# A minibinder against a bacterial acyl-CoA thioesterase

Target, bacterial acyl-CoA thioesterase: MKYDETEIRVRFHEVDSWGIVWHGHYIAWFEVGRSALLSKFQLSPQDFTRLGYIAPVIDLKCSYKEPARLGDEIIIRTTVLKPTKAALTFQFQAIRKRDSKLLVTGEETQVLQALDGRLLYHIPPELQPNLLNLFDYLKLPVSAL

Starting binder: HYTKEEKERLVKWMKEDKPEAEEEFKQRAKESNGKGPTEKDIEEFKKMIQEHFEEMKEYLENN

Folding the sequences together gives this model.
């Protein structure tokens, strides 16, 4: 399994008076990582809309192991799990670059919804080619779909 | 703890980050309400971000 990686620099407005990143900013950093990954495979929000779908986030989990601080450089690692029905679950790691310490893990689930109101029980065929390319990039088995 | 060189670099980055924080504030307000913030909102944000900037300089001096 491979992760896609995005680099973030902690900025002063993201930290509190204790020099610690407020826990909600990790979610924004995870969004940067997911967007960078999905855009490589024409799976951006605009691509979903163009194909007749939206993909709202319905679940989010974070585990905060050690805080990022002012001046840290962070590697956001992003991967995707095998789809369950019409849902995509992404997993994230926030890694401190200087010592490779795992700071935060995250998991988000997006559910695909058709704009025309059609119920979805599977990943729609229109999205499958790009998702297969994404899985190949992450070195996930083709059977993951 | 930060070295003297690190503190100088971070202060320089913080100065560059201030206008980026203002643009992010404007963009998030626009996404939320479709219009963006008022001039009063922007002034209040600038005051808040400047106060935080000074707090972080003090943090760096003490660490």
């Amino acid at each position: 399994m491979k992760y896609d990686e995005t680099e973030i620099r902690v900025r002063f407005h993201e930290v509190d008076s204790w020099g610690i990143v407020w826990h909600g900013h990790y979610i924004a950093w995870f969004e940067v990582g997911r967007s960078a990954l999905l855009s490589k495979f024409q799976l951006s929000p605009q691509d979903f809309t163009r194909l007749g779908y939206i993909a709202p986030v319905i679940d989010l989990k974070c585990s905060y192991k050690e805080p990022a601080r002012l001046g840290d450089e962070i590697i956001i690692r992003t991967t995707v799990l095998k789809p369950t029905k019409a849902a995509l679950t992404f997993q994230f790691q926030a890694i401190r670059k200087r010592d490779s310490k795992l700071l935060v893990t995250g998991e988000e689930t997006q559910v695909l919804q058709a704009l025309d109101g059609r119920l979805l029980y599977h990943i729609p065929p229109e999205l499958q080619p790009n998702l297969l390319n994404l899985f190949d990039y992450l070195k996930l088995p083709v059977s993951a779909l | 703890h930060y070295t003297k060189e690190e503190k100088e670099r971070l202060v320089k980055w913080m100065k560059e980050d201030k206008p980026e924080a203002e643009e992010e504030f404007k963009q998030r307000a626009k996404e939320s309400n479709g219009k963006g913030p008022t001039e009063k909102d922007i002034e209040e944000f600038k005051k808040m971000i400047q106060e935080h900037f000074e707090e972080m300089k003090e943090y760096l001096e003490n660490n």

All structures and binding changes described here were predicted computationally rather than observed in experiments.

## Contacts with the target's R9–H13 stretch and L70

In round 1, when Y2I+L10F+K18P was modeled, the complex was destabilized. Binder Y2 had hydrogen-bonded to the backbone of target L70, while L10 and K18, in helix 1, had rested against target G71 and F12. The variant could not be placed reliably. Isoleucine lacks tyrosine's hydroxyl and proline disrupts helices, so either may have contributed.

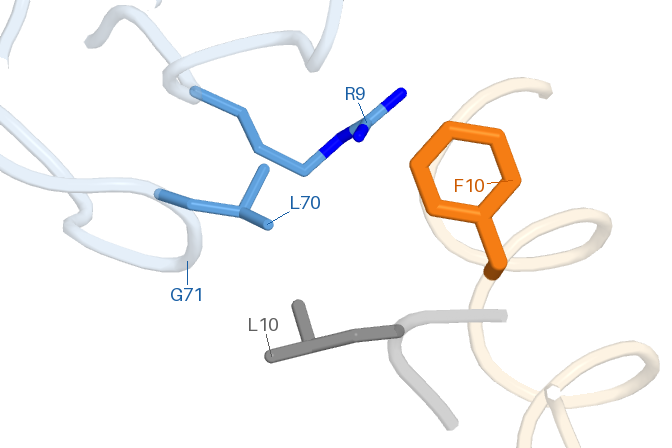
L10F near target R9, L70 and G71, overlaid on the earlier pose, with the old side chain gray, the new one orange and target residues blue. Here and below, any dashes link polar atoms that lie close in one sampled model; some don't hold up in repeat predictions, and the text doesn't count them.

Carrying D17M+E20D+I49V in round 2, the modeled complex appeared less stable than the baseline, still the starting design. Binder D17 had formed a salt bridge with target R9, E20 had grazed target R11, and I49 in helix 2 had met target F12 and H13. No dependable arrangement emerged, perhaps because methionine cannot pair with arginine and valine has less reach than isoleucine.

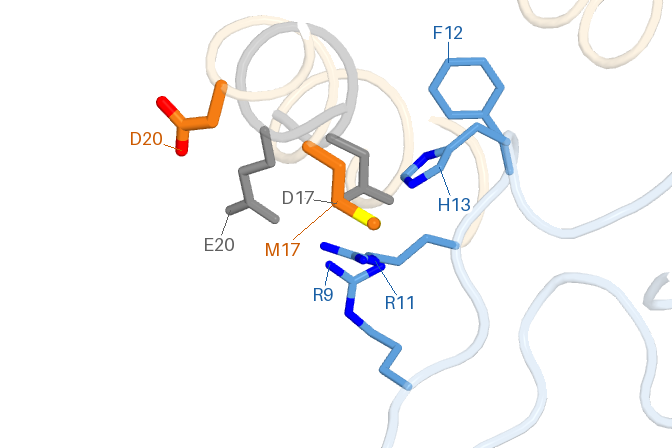
D17M+E20D overlaid on the earlier pose, beside target R9, R11, F12 and H13.

The predicted binding verdict for Y2L+E20G+E24Q in round 3 was a decline. The changes removed binder Y2, with its bond to target L70, and the acids beside target R11, including the salt-bridging E24. Glycine also tends to loosen helices. With the variant's position uncertain, these effects could not be separated.

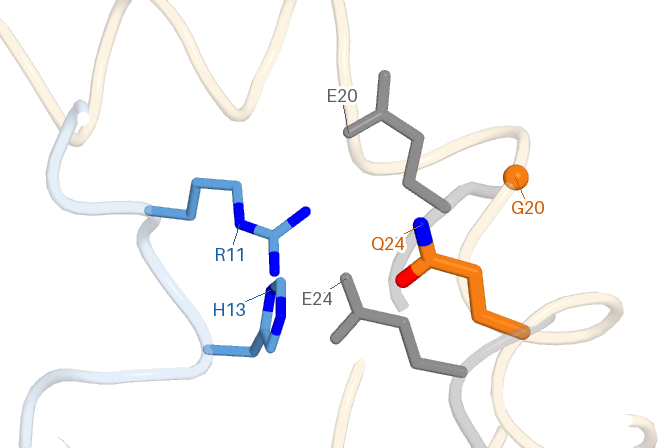
E20G+E24Q near target R11 and H13, superimposed on the earlier pose.

Modeling A21G+M56F+L60A in round 4 destabilized the complex. Binder A21 had touched target H13, M56 had lain among target F12, V15, S17 and L70, and L60 had covered that same L70. The binding mode became unclear. A rigid ring may fit poorly where flexible methionine sat, while the other changes removed nonpolar surface.

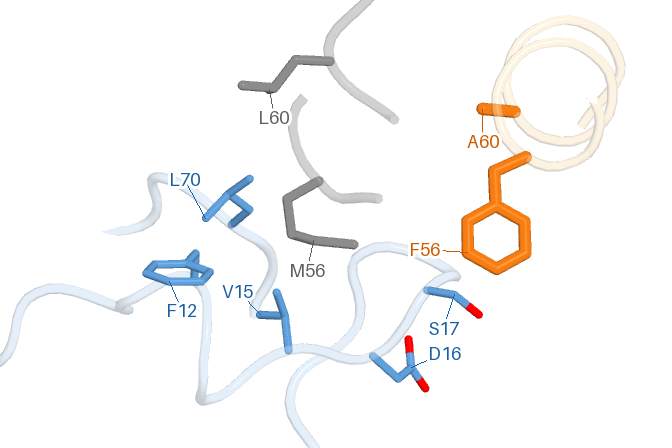
M56F+L60A on the earlier pose, with target F12, V15, D16, S17 and L70.

With A21L alone in round 5, the computed complex looked less stable than the baseline. Leucine offered more nonpolar surface than the alanine facing target H13, yet the binder found no well-defined position. The contacts did not explain the result.

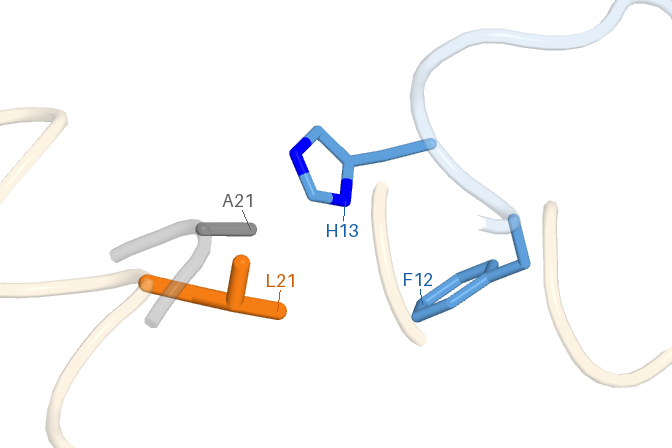
A21L beside target F12 and H13, overlaid on the earlier pose.

## The two helices along the target's strand and loops

For L10I in round 6, predicted binding improved, and the variant became the baseline. Binder I10 kept leucine's contact with target G71 and also reached target L70. Nearby, binder W13 gained contacts with target G71 and E73, and binder E16 formed a salt bridge with target R9. Branching closer to the backbone, isoleucine may have let helix 1 settle more snugly against the target.

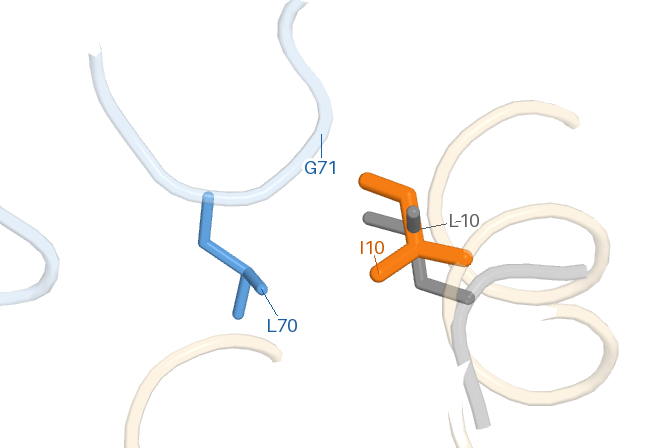
L10I next to target L70 and G71.

When M14F+A21F+E55K was modeled in round 7, the complex was strongly destabilized. Binder M14, A21 and E55 had touched target F12, H13 and S17, respectively. The variant's placement was unreliable. Adding two rings to helix 1 may have crowded the surface around target F12, although the charge reversal in helix 2 could also have mattered.

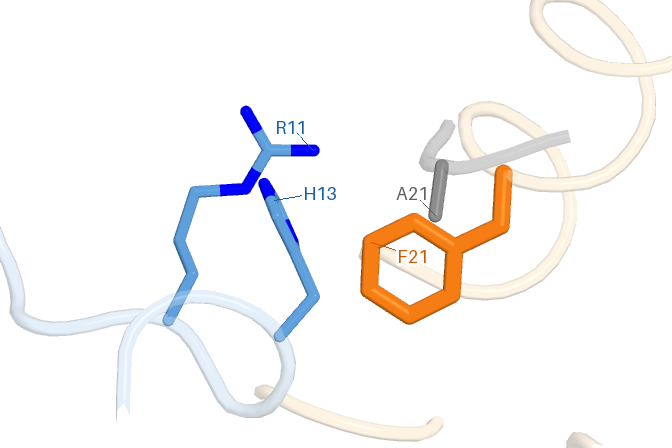
A21F with target R11 and H13.

Carrying A21R+E55P in round 8, the predicted complex appeared far less stable than the baseline and had no clear geometry. Arginine replaced the alanine at target H13, bringing positive charge near target R11. Proline replaced the glutamate at target S17 and could have distorted helix 2. Either was a plausible cause.

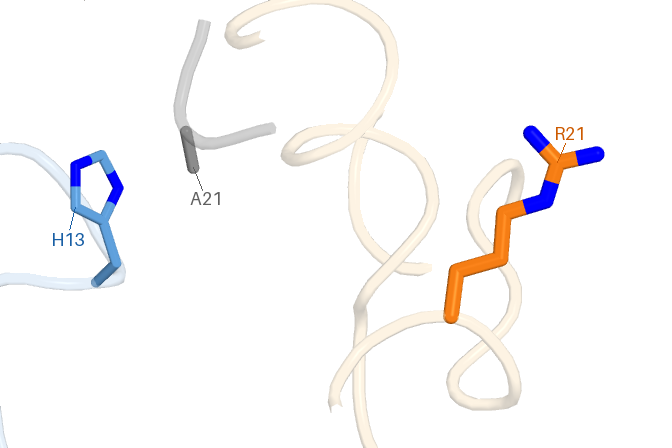
A21R facing target H13, superimposed on the earlier pose.

For D17E in round 9, the computed binding verdict was steady, and the baseline was retained. Like aspartate, glutamate paired with target R9 and lay against target R11 and F12. It added a hydrogen bond to the F12 backbone without evident benefit, suggesting that either acid suited the position in this design.

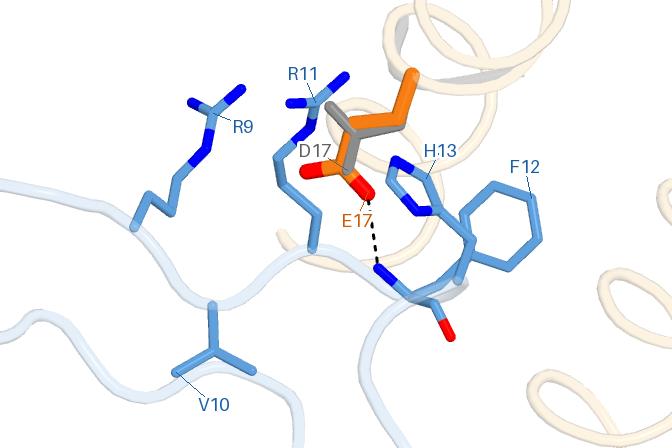
D17E among target R9, V10, R11, F12 and H13.

Modeling I10D+W13E+M56I in round 10 greatly destabilized the complex. Binder I10 had contacted target L70 and G71, W13 had spanned target R9, G71 and E73, and M56 had adjoined target F12. No trustworthy pose remained. The new acids probably suited this surface poorly, since burying charge is costly and target E73 is itself negative, but M56I may have shared the blame.

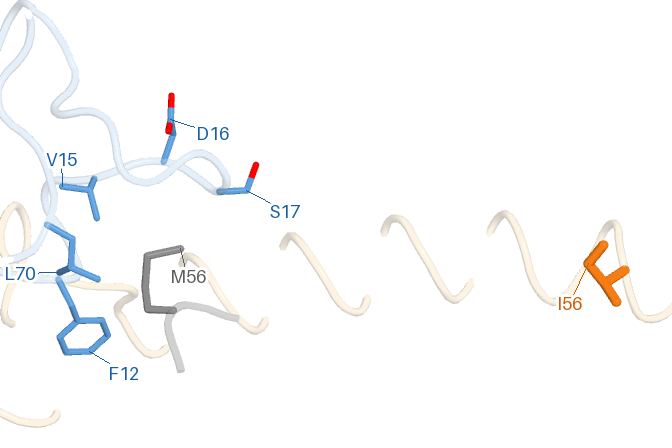
M56I overlaid on the earlier pose, with target F12, V15, D16, S17 and L70.

With E24M+E55S in round 11, the modeled complex appeared about as stable as the baseline, which stayed in place. Binder M24 only brushed target R11, where glutamate had made a salt bridge, and the shorter S55 scarcely reached target S17. These polar contacts seemed dispensable here, perhaps because water competes for them.

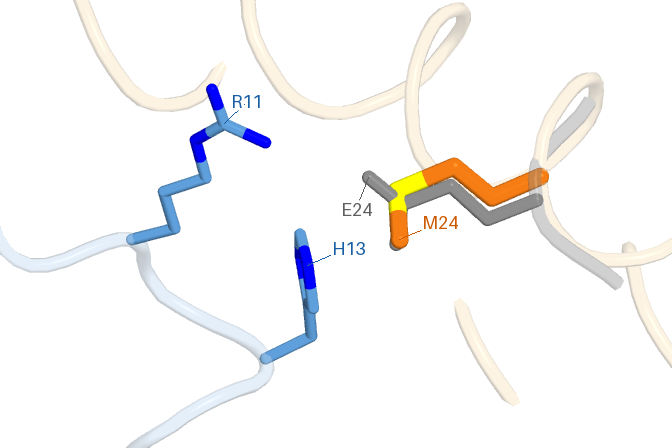
E24M near target R11 and H13.

## Around the target's F12 and V15–G19 loop

The predicted verdict for A21L+Y59F in round 12 was better binding, and both changes were carried forward. Binder L21 extended from target H13 to R11 and F12. Binder F59 kept tyrosine's contacts with target W18 and G19 and added L70, suggesting that a ring without a hydroxyl suited this nonpolar patch. A21L alone had fared worse in round 5, so its effect may have depended on I10 or F59, or Y59F may have supplied the gain.

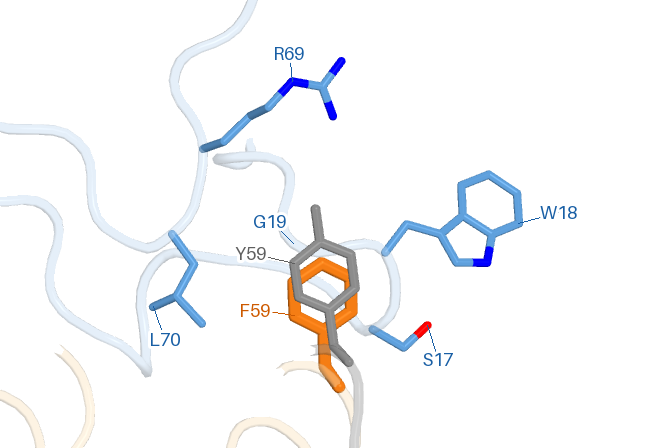
Y59F beside target S17, W18, G19, R69 and L70.

When E43A+K46R+H52K was modeled in round 13, the complex was stabilized, giving a new baseline. Binder K52 preserved histidine's contact with target F12 and its hydrogen bond to the target V15 backbone, but lost the bond to the F12 backbone. Binder positions 43 and 46 had no persistent target contact before or after. The contacts therefore left the gain unexplained, though alanine may have favored the helix.

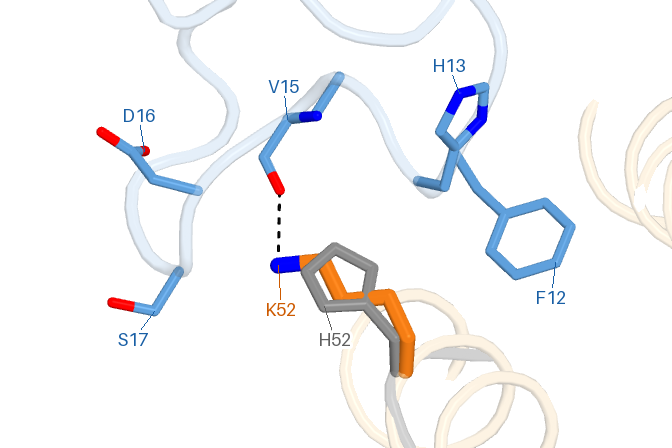
H52K with target F12, H13, V15, D16 and S17.

Carrying W13Y+L21V+M56I in round 14, the computed complex appeared much less stable than the baseline, and its arrangement was unresolved. Binder W13 had covered target R9, G71 and E73, L21 had spanned target R11 to H13, and M56 had bridged target F12, V15 and L70. Each replacement had less reach, so together they may have left gaps.

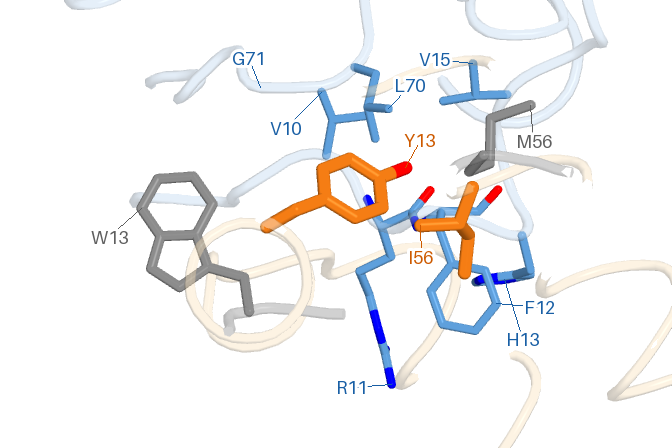
W13Y+M56I on the earlier pose, with target V10, R11, F12, H13, V15, L70 and G71.

For E16D+F59R in round 15, predicted binding worsened sharply. The shorter binder D16 lost the salt bridge to target R9. Binder R59 still touched target W18 and hydrogen-bonded to the backbone of target S17 and W18, but gave up G19 and L70. The binder shifted, and its M56 and L60 also left target L70. The new polar bonds apparently could not offset these losses.

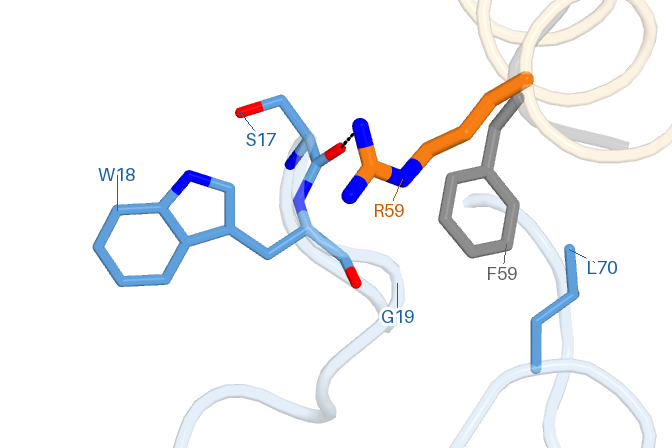
F59R near target S17, W18, G19 and L70.

## Side chains facing the target's F12 and L70

Modeling M14I+D17E in round 16 severely destabilized the complex, leaving no reliable placement. Binder M14 had leaned against target F12, which D17 also touched while pairing with target R9. Because D17E alone had been neutral, suspicion fell on the stiffer, branched isoleucine, although the baseline had changed since that test.

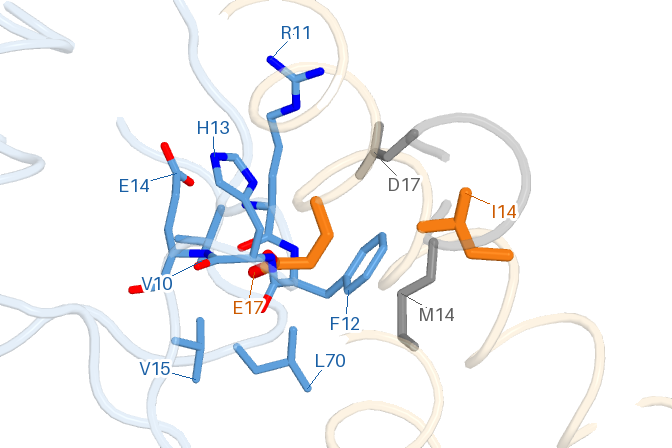
M14I+D17E overlaid on the earlier pose, with target V10, R11, F12, H13, E14, V15 and L70.

With K18R+L60F in round 17, the predicted complex looked far less stable than the baseline. Binder K18 and L60 had rested on target F12 and L70, respectively. Both replacements were bulkier and may have crowded those contacts, but the variant's position was too uncertain to tell.

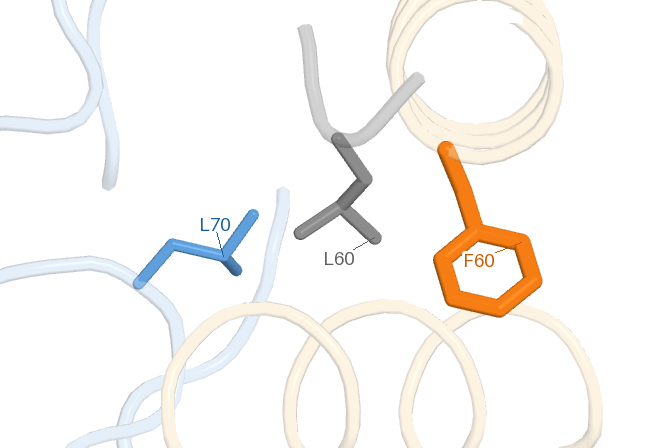
L60F beside target L70, superimposed on the earlier pose.

For V11L+K18L+F45H in round 18, the computed binding verdict was an improvement, and all three changes entered the baseline. Binder L18 kept lysine's contact with target F12, plausibly giving the ring a better, uncharged partner. Binder E55 also gained a hydrogen bond to target S17. Binder positions 11 and 45 made no lasting target contact in either form, but could have contributed through the fold.

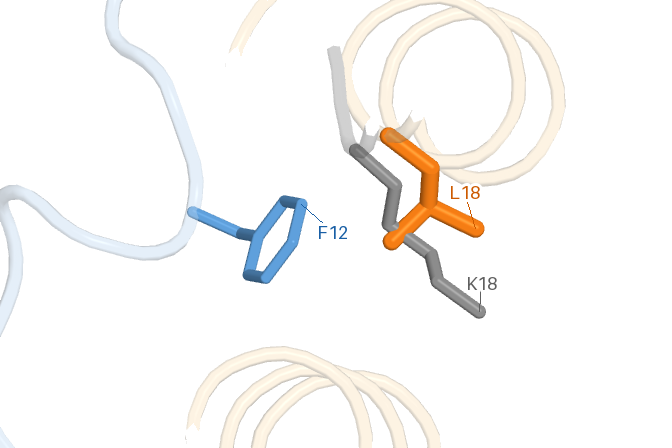
K18L against target F12.

When L18A+E55D+L60K was modeled in round 19, the complex was greatly destabilized. The binder adopted a different pose, with A18 meeting target Y64 instead of F12, D55 losing the hydrogen bond to target S17, and K60 touching target W18 instead of L70. Shrinking one leucine and replacing another with a charged residue probably weakened the nonpolar anchoring of both helices.

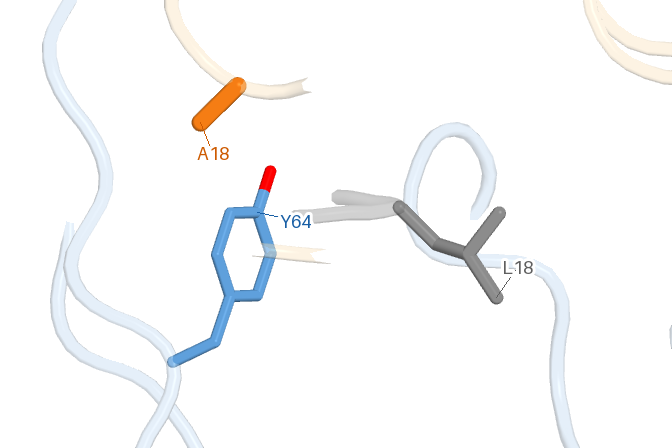
L18A near target Y64, with the old binder overlaid on the new pose.

## The interface as a whole

The best design came from round 18 and carried L10I+V11L+K18L+A21L+E43A+F45H+K46R+H52K+Y59F. It was predicted to bind far better than the starting design, with a confidently modeled interface.

Final binder: HYTKEEKERILKWMKEDLPELEEEFKQRAKESNGKGPTEKDIAEHRKMIQEKFEEMKEFLENN

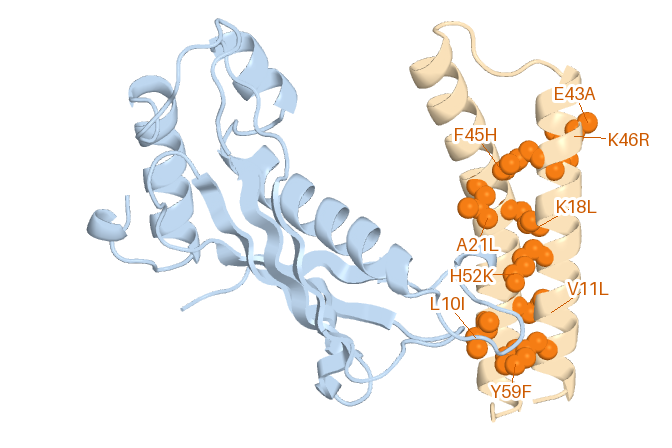
The whole final complex, with the target pale blue, the binder pale orange and side chains that differ from the start as orange spheres.

The predictions favored nonpolar enclosure of two target residues. Target F12 was surrounded by binder M14, L18, L21, I49, F53 and M56, with K52 alongside, bonding to the target V15 backbone. Target L70 was covered by binder I10, M56, F59 and L60, with Y2 bonding to its backbone. Isoleucine at binder position 10 was the only gain isolated by a single change. Flexible methionines at 14 and 56, leucines at 18 and 60, and an uncharged ring at 59 facing target W18 were supported only by combined changes, and leucine at 21 was favored only in combination.

At the polar edge, the predictions favored keeping binder W13 over target R9 and E73, with glutamate at 16 and an acid at 17 pairing with that arginine. Binder E20 and E24 paired with target R11, although E24 and E55 could be replaced together at little predicted cost. Changes to avoid, all inferred from combinations, were helix prolines or glycines, new charges facing target L70, and branched or aromatic replacements for the two methionines. Extra hydrogen bonds did not by themselves improve predicted binding.